# A minibinder against a cyanobacterial DUF5069 protein

The starting design, a minibinder of 94 residues, laid its first helix and the edge of a sheet against a DUF5069 domain-containing protein from unclassified Cyanobacteriota. All structures and outcomes described here were computed, and none was verified by experiment.

Target sequence: MSPTSPREGTETVAGIGWMARMIDKARLDAQGELAQFDLVYPCPMDRRLLEQLGIDGPAFQQVVLANETDEAIVAELQSRNLLPA

Starting design: MSEDIFIIDASKVSKDDLRQMLKFFKLPEKLSVSPLDLIIIREVNGEIESVAIAERISENKLRVKFLESEDSNFKEKVRELLEKNFKGDVEIEI

Here is the predicted structure of the unmutated complex.
């Protein structure tokens, strides 16, 4: 099965732009499949969002890998008080 | 009020991420951004309010080739940020 490219930067998760794309990039990176799209995790835009959330790239990636859905990822970030009110 | 101003080095962004970034920041589709350019974004309460593109003219000279802002102080903020980023070793033409 061929992997699907990351979602667009304008697509939101929890009302946060770039989040959908960063989630997909983190998952693909962990699978060794991101480079086939000529993409890097974290890139400067990912770093911008990670800084806004207060979590680093490896830690965010662990959250993504531990949670199969966007909703579960959001719940984990909320539990850590990393999402804006 | 939350104000964040940051620099993105275009040389560190893949082509597809750069395209997505320009779309995300609602920058003109025809805006020419080279790998040597610096993109300066000002956000207010998480929303983009100001943008500038600085191109490298020479080793110690930058030129702001695009700037859009409703903040009358943005030009000076851009100058200060670029001077800090280059530790004062750069001439900035705006």
């Amino acid at each position: 099965m061929s992997p699907t490219s990351p979602r667009e930067g304008t697509e939101t998760v929890a009302g946060i732009g770039w989040m959908a794309r960063m989630i997909d990039k983190a998952r693909l990176d962990a699978q060794g499949e991101l480079a086939q799209f000529d993409l890097v995790y974290p890139c400067p835009m990912d770093r911008r969002l990670l800084e806004q959330l207060g979590i680093d790239g490896p830690a965010f990636q662990q959250v993504v890998l531990a949670n199969e859905t966007d909703e579960a990822i959001v719940a984990e970030l909320q539990s850590r008080n990393l999402l804006p009110a | 009020m939350s104000e964040d101003i940051f620099i993105i080095d275009a040389s560190k962004v893949s082509k597809d991420d750069l395209r997505q970034m320009l779309k995300f920041f609602k920058l003109p589709e025809k805006l020419s951004v080279s790998p040597l350019d610096l993109i300066i974004i000002r956000e207010v309460n998480g929303e983009i309010e100001s943008v500038a593109i600085a191109e490298r003219i020479s080793e110690n000279k930058l030129r702001v080739k695009f700037l859009e802002s409703e903040d009358s102080n943005f030009k000076e903020k851009v100058r200060e940020l670029l001077e800090k980023n280059f530790k004062g070793d750069v001439e900035i033409e705006i």

On the binder's first helix, Phe24 lay against target Gly17, Trp18, Met45 and Arg48, while Met21 and Phe25 also touched Met45. Binder Gln20 rested on target Glu8, Trp18 and Arg21 and hydrogen-bonded to the backbone of Gly9. Salt bridges surrounded this core: binder Asp16 and Asp17 paired with target Arg21, Asp17 also with Lys25, and binder Lys23 with target Glu8.

From the loop before the helix, Val13 touched target Pro44 and Ser14 met target Asp38 and Leu39. From the sheet, Phe6 and Glu43 converged on target Arg48. Every swap below was made in the binder, and each mutant was built on the running best and compared with it.

## The first helix and the neighboring strands

Ser14→Arg/Gln20→Tyr/Met21→Thr probably made no difference to predicted binding. The binder nevertheless sat differently, and none of the new residues held a steady contact. Ser14's hydrogen bond to the backbone of target Asp38 was gone, as were the contacts of Gln20 and Met21. The even result thus described another arrangement and said little about tolerance in the original one.

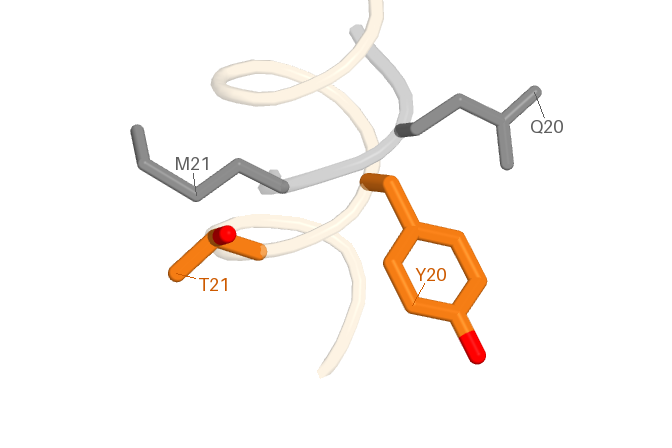
Gln20→Tyr/Met21→Thr, with the old binder laid onto the new pose and no target residue near enough to draw; close-ups show old side chains in gray, new ones in orange and target residues in blue. Here and below, any dashes link polar atoms that lie close in one sampled model; the text counts only contacts that most of the models share.

The binder with Phe6→Trp/Glu43→Asp matched the running best in the prediction. The larger ring kept target Arg48 and also reached Glu51, and the shorter acid preserved both the salt bridge to Arg48 and the hydrogen bond to target Gln52. Binder Lys23 lost touch with target Thr10. This patch apparently allowed some change of size when the chemistry was conserved.

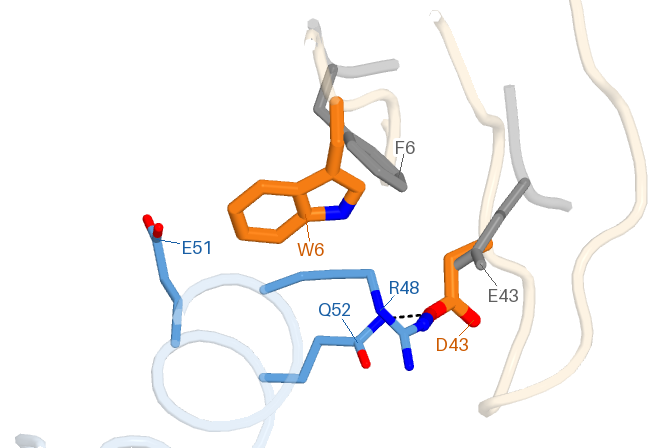
Phe6→Trp/Glu43→Asp with target Arg48, Glu51 and Gln52.

It seemed that Gln20→His/Met21→Gln/Phe24→Tyr was strongly unfavorable to predicted binding. The mutant could not be placed reliably, so its contacts were unknown. Two nonpolar side chains that had covered target Met45 gained polar groups, which may have been costly to bury, but the loss of Gln20 could also have been responsible.

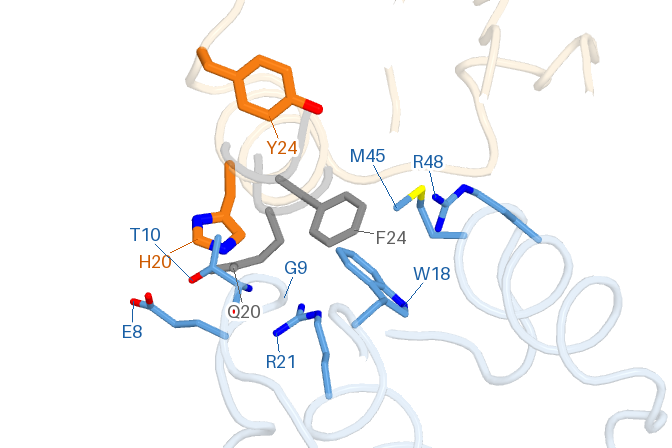
Gln20→His/Phe24→Tyr laid onto the earlier pose, with target Glu8, Gly9, Thr10, Trp18, Arg21, Met45 and Arg48.

Gln20→Lys/Phe24→Val probably left predicted binding unchanged. Both original residues had touched target Trp18, whereas neither replacement engaged the target consistently, and the binder adopted another pose. The contacts did not explain the level outcome.

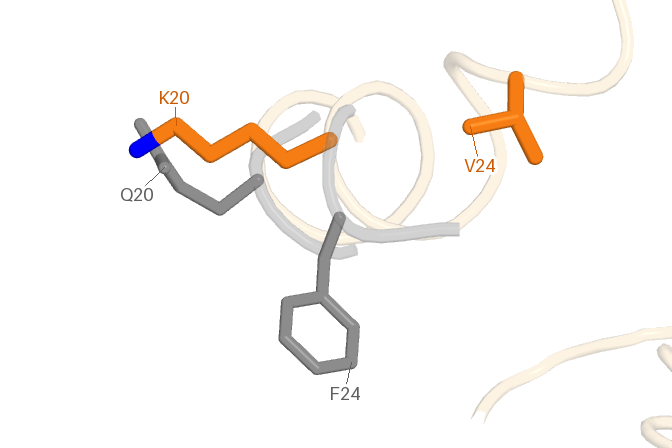
Gln20→Lys/Phe24→Val, with the old binder laid onto the new pose and no target residue within drawing range.

## The loop and the polar rim

The binder with Lys12→Glu was predicted to outbind the running best. Lys12 had only grazed target Pro44, but the glutamate settled against it and formed a salt bridge with target Arg47. Reversing the charge presumably turned an unfavorable neighbor of the arginine into a partner. This mutant became the running best.

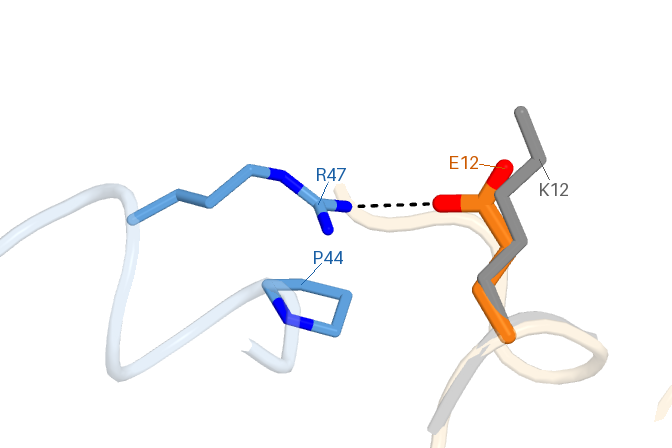
Lys12→Glu with target Pro44 and Arg47.

In the model, Ile8→Leu/Ser14→Gly/Gln20→Ser appeared unfavorable to binding. Leu8 added target Met45 to the existing contact with Pro44, and Ser20 still hydrogen-bonded to the target at Gly9, now also at Glu8. Gly14, however, gave up the bond to target Asp38 and the contact with Leu39, and binder Asp17 came close to the like charge of target Asp46. These costs may have outweighed the gains.

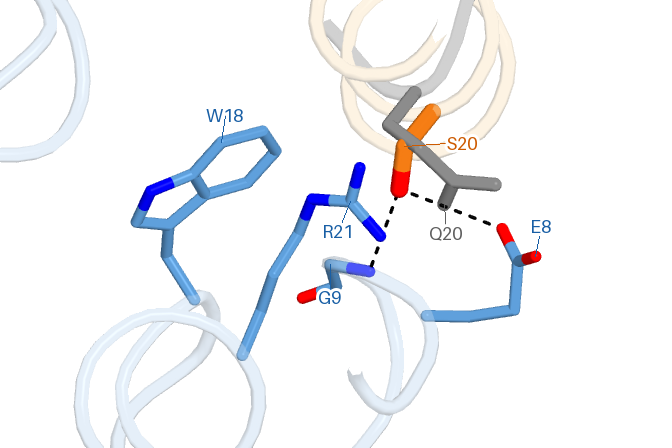
Gln20→Ser with target Glu8, Gly9, Trp18 and Arg21.

Asp16→Ile/Glu43→Leu probably impaired binding severely, according to the model. Ile16 found target Leu39 but gave up the salt bridge to Arg21. Leu43 scarcely reached target Arg48 and lost the hydrogen bond to Gln52, and binder Phe24 also left Arg48. Nonpolar contact seemed a poor exchange for charge pairing, although the two swaps could not be judged separately.

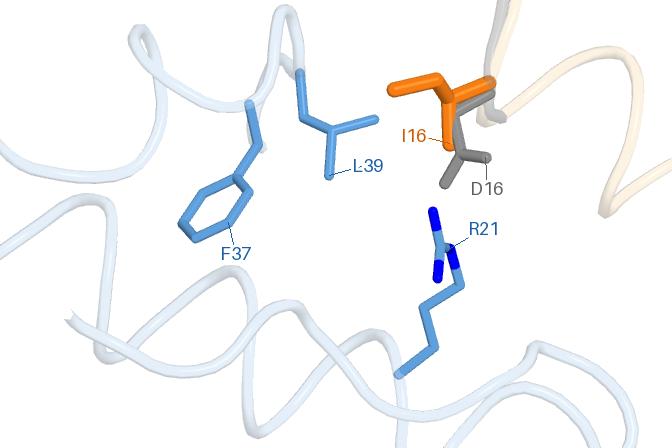
Asp16→Ile with target Arg21, Phe37 and Leu39.

The binder with Ser14→Asp/Phe25→Leu was computed to match the running best. Its pose shifted, Asp14 let go of target Asp38 and Leu39, and Leu25 no longer held target Met45. Binder Glu12 also lost target Pro44 and Arg47. Why these losses carried no apparent cost was unclear.

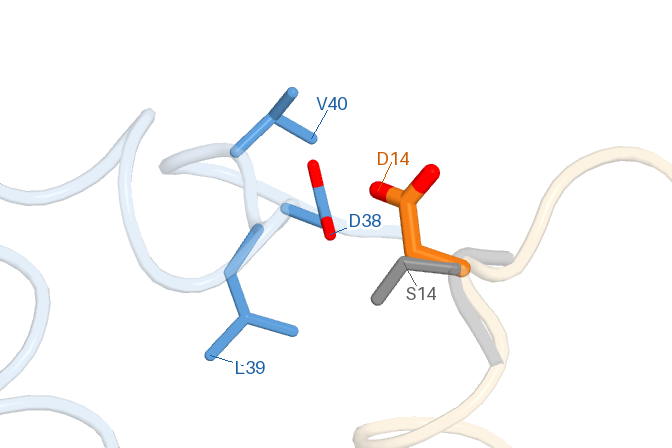
Ser14→Asp with target Asp38, Leu39 and Val40.

It seemed that Val13→Ser/Phe25→Leu, placed in the running best, favored predicted binding. Both swaps reduced direct contact, as Ser13 only brushed target Pro44 and Leu25 had no lasting partner. Elsewhere, binder Asp17 gained target Cys43, and binder Glu43 lay more closely against target Arg48. The smaller side chains may have let their neighbors seat better, though neither swap was tested alone. Both were carried forward.

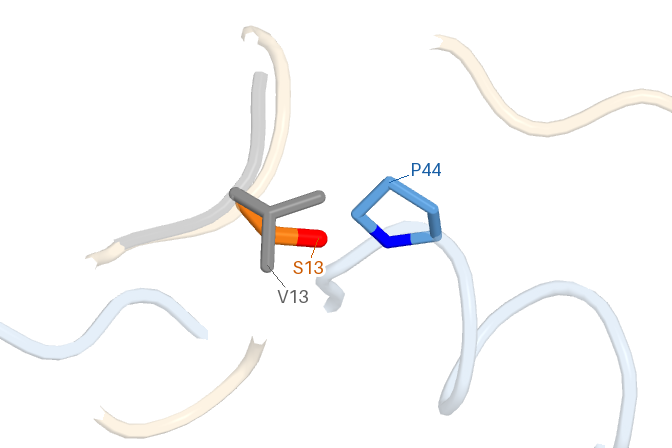
Val13→Ser with target Pro44.

Asp16→Asn probably had no effect on predicted binding and was not retained. The amide replaced the salt bridge to target Arg21 with a hydrogen bond and touched Leu39, while binder Phe6 gained target Gln52. A charge here seemed dispensable, perhaps because binder Asp17 already paired with the same arginine.

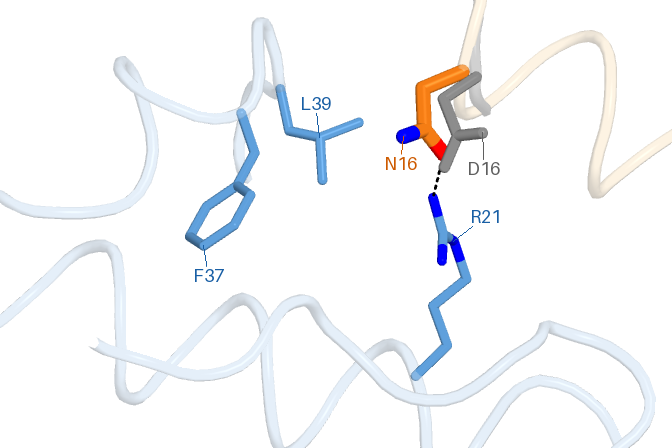
Asp16→Asn with target Arg21, Phe37 and Leu39.

## The Trp18 and Met45 surface and its margins

The binder with Ile8→Glu/Glu12→Met/Gln20→Arg was predicted to fall far short of the running best, and no dependable pose emerged. The swaps put a charge where Ile8 had by now covered target Pro44 and Met45, removed the acid paired with target Arg47, and introduced a positive charge near target Arg21. Any of these could have contributed.

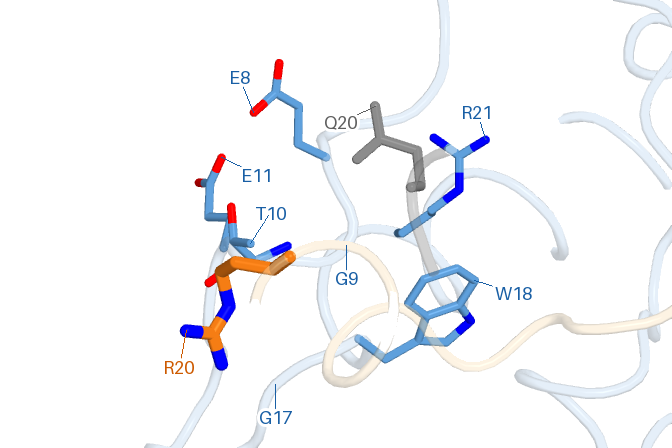
Gln20→Arg laid onto the earlier pose, with target Glu8, Gly9, Thr10, Glu11, Gly17, Trp18 and Arg21.

Asp9→Asn seemed inconsequential for modelled binding. Neither side chain on this first strand kept a contact with the target, and the small loss of packing by binder Phe24 and Glu43 against target Arg48 had no evident cost.

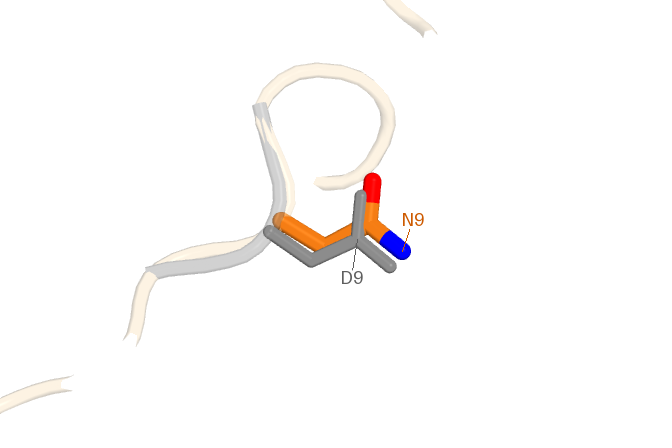
Asp9→Asn, with no target residue close enough to show.

Phe6→Ile/Phe24→Leu/Ile41→Gly probably weakened predicted binding greatly. Ile6 still touched target Arg48, but Leu24 kept only target Thr10 and Trp18, losing Gly17, Met45 and Arg48. Gly41 removed a marginal contact with Met45, and binder Ile8 lost that residue too. Uncovering the methionine was a plausible cause, as was a glycine destabilizing the second strand.

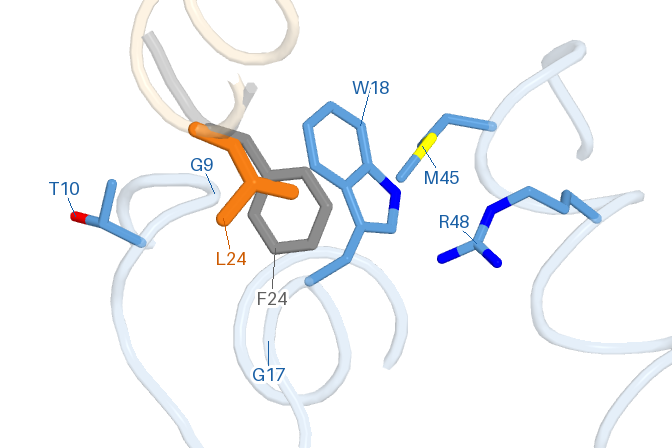
Phe24→Leu with target Gly9, Thr10, Gly17, Trp18, Met45 and Arg48.

The binder with Ser13→Val/Phe24→Arg/Leu81→Ile underperformed the running best in the model. It docked differently, with none of the three residues in steady contact. Leu81, on the second helix, had not been part of the interface, and Ser13 had been peripheral. The likeliest cause was the charged arginine, poorly suited to the largely nonpolar surface that Phe24 had covered.

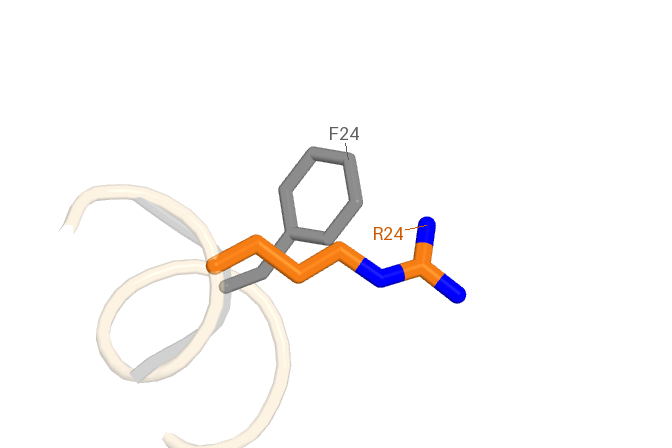
Phe24→Arg, with the old binder laid onto the new pose and no target residue near enough to appear.

Glu12→His/Ser14→Thr appeared highly unfavorable to predicted binding. Thr14 touched target Asp38 and Leu39 and hydrogen-bonded to the Asp38 backbone, more than Ser14 managed in the running best. His12, however, lost target Pro44 and the salt bridge to Arg47, and binder Ile8 slipped off target Met45. The missing acid was the more likely explanation.

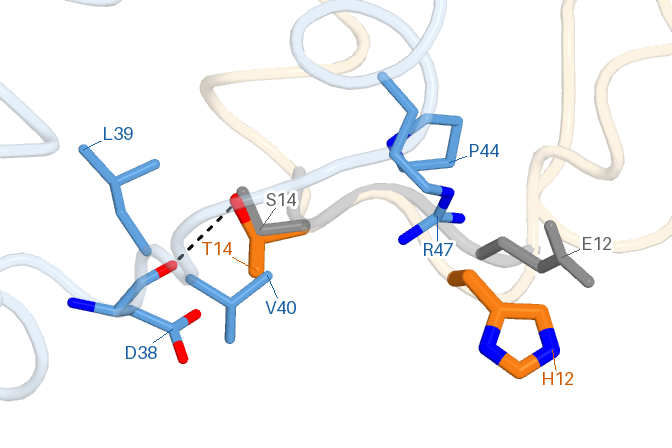
Glu12→His/Ser14→Thr with target Asp38, Leu39, Val40, Pro44 and Arg47.

Glu12→Leu/Asp17→Asn/Ile41→Asn probably caused a large drop in predicted binding. In a changed pose, Leu12 only skimmed target Gln52, and neither asparagine held a contact. The two lost acids had paired with target Arg47, Arg21 and Lys25, which suggested that their salt bridges helped orient the binder.

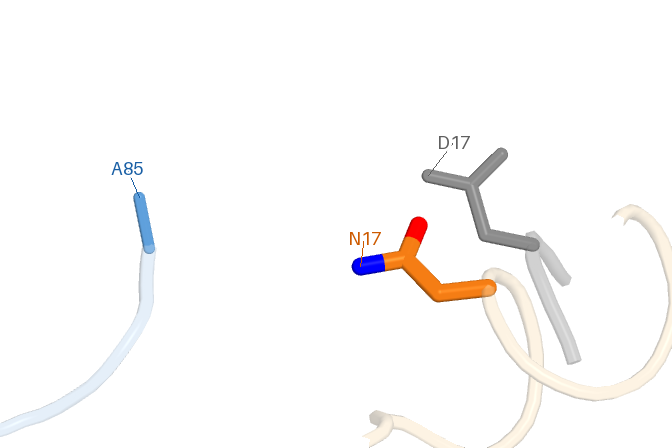
Asp17→Asn with target Ala85, the old binder laid onto the new pose.

## The first strand and the helix

The binder with Asp4→Lys/Gln20→Asn/Glu29→Ser was expected to bind less well than the running best. It moved to another pose in which none of these residues engaged the target. Only Gln20 had done so before, so the shorter amide may have been unable to sustain the contacts with target Glu8, Gly9, Trp18 and Arg21.

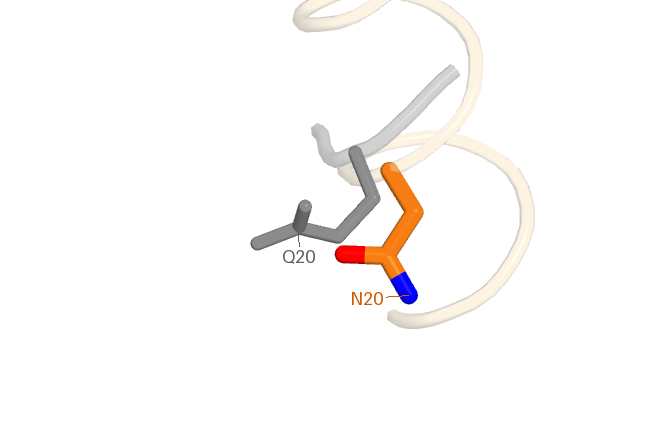
Gln20→Asn, with the old binder laid onto the new pose and no target residue in range.

It seemed that Asp4→Lys/Ile8→Leu/Leu22→Lys was favorable to predicted binding. Lys4 hydrogen-bonded to the backbone of target Glu51, where Asp4 had made no contact. Leu8 kept target Pro44 and Met45, and position 22 stayed out of the interface. Binder Phe6 and Glu43 both closed on target Gln52, while Phe24 left Arg48. The sheet's edge may have seated more firmly, but no single swap could be credited, and Lys4 and Leu8 had each appeared in a poorer mutant. All three were carried forward.

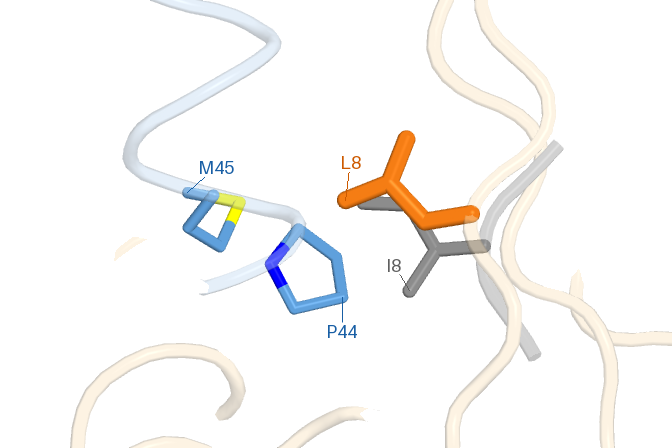
Ile8→Leu with target Pro44 and Met45.

Phe24→Met probably impaired predicted binding. Methionine retained target Gly17, Trp18 and Met45 but lost Thr10, and a new contact between binder Asp17 and target Trp18 did not compensate. This isolated swap suggested that a flexible nonpolar chain filled the site less well than a flat, rigid ring.

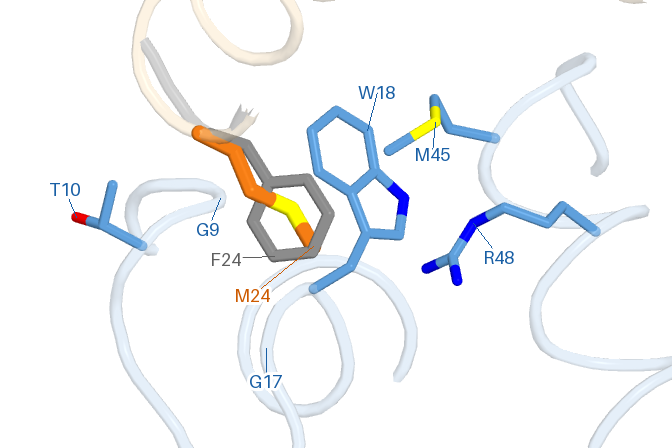
Phe24→Met with target Gly9, Thr10, Gly17, Trp18, Met45 and Arg48.

## What the target wants from a binder

The best design carried Asp4→Lys/Ile8→Leu/Lys12→Glu/Val13→Ser/Leu22→Lys/Phe25→Leu. It was predicted to bind far better than the start, and its interface was modelled with confidence.

Final design: MSEKIFILDASESSKDDLRQMKKFLKLPEKLSVSPLDLIIIREVNGEIESVAIAERISENKLRVKFLESEDSNFKEKVRELLEKNFKGDVEIEI

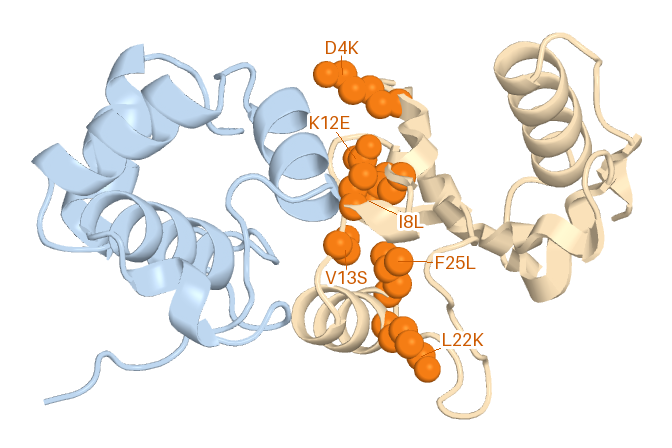
The final complex, with the target in pale blue, the binder in pale orange and side chains that differ from the start as orange spheres.

The predictions favored a nonpolar center, with binder Phe24 over target Trp18 and Met45, supported by Met21 and an aliphatic residue at position 8. Gln20 bordered this center and bonded to the backbone of target Gly9. No mutant lacking Phe24 or Gln20 improved, although Gln20 was never changed alone.

At the rim, the predictions favored acids facing the target's basic residues: binder Glu12 for Arg47, the best-isolated gain, Asp17 for Arg21 and Lys25, and Glu43 or its aspartate counterpart for Arg48. Position 16 accepted a neutral hydrogen-bonding amide. Along the sheet, an aromatic residue at position 6 suited target Arg48, and Lys4 reached the backbone of target Glu51, while positions 13 and 25 did not need their original bulk.

The changes to avoid, on this computed evidence, were replacing the Phe24 ring, adding polar groups over target Met45, and removing the acids at binder positions 12, 17 and 43. Several of these warnings rested only on combined swaps.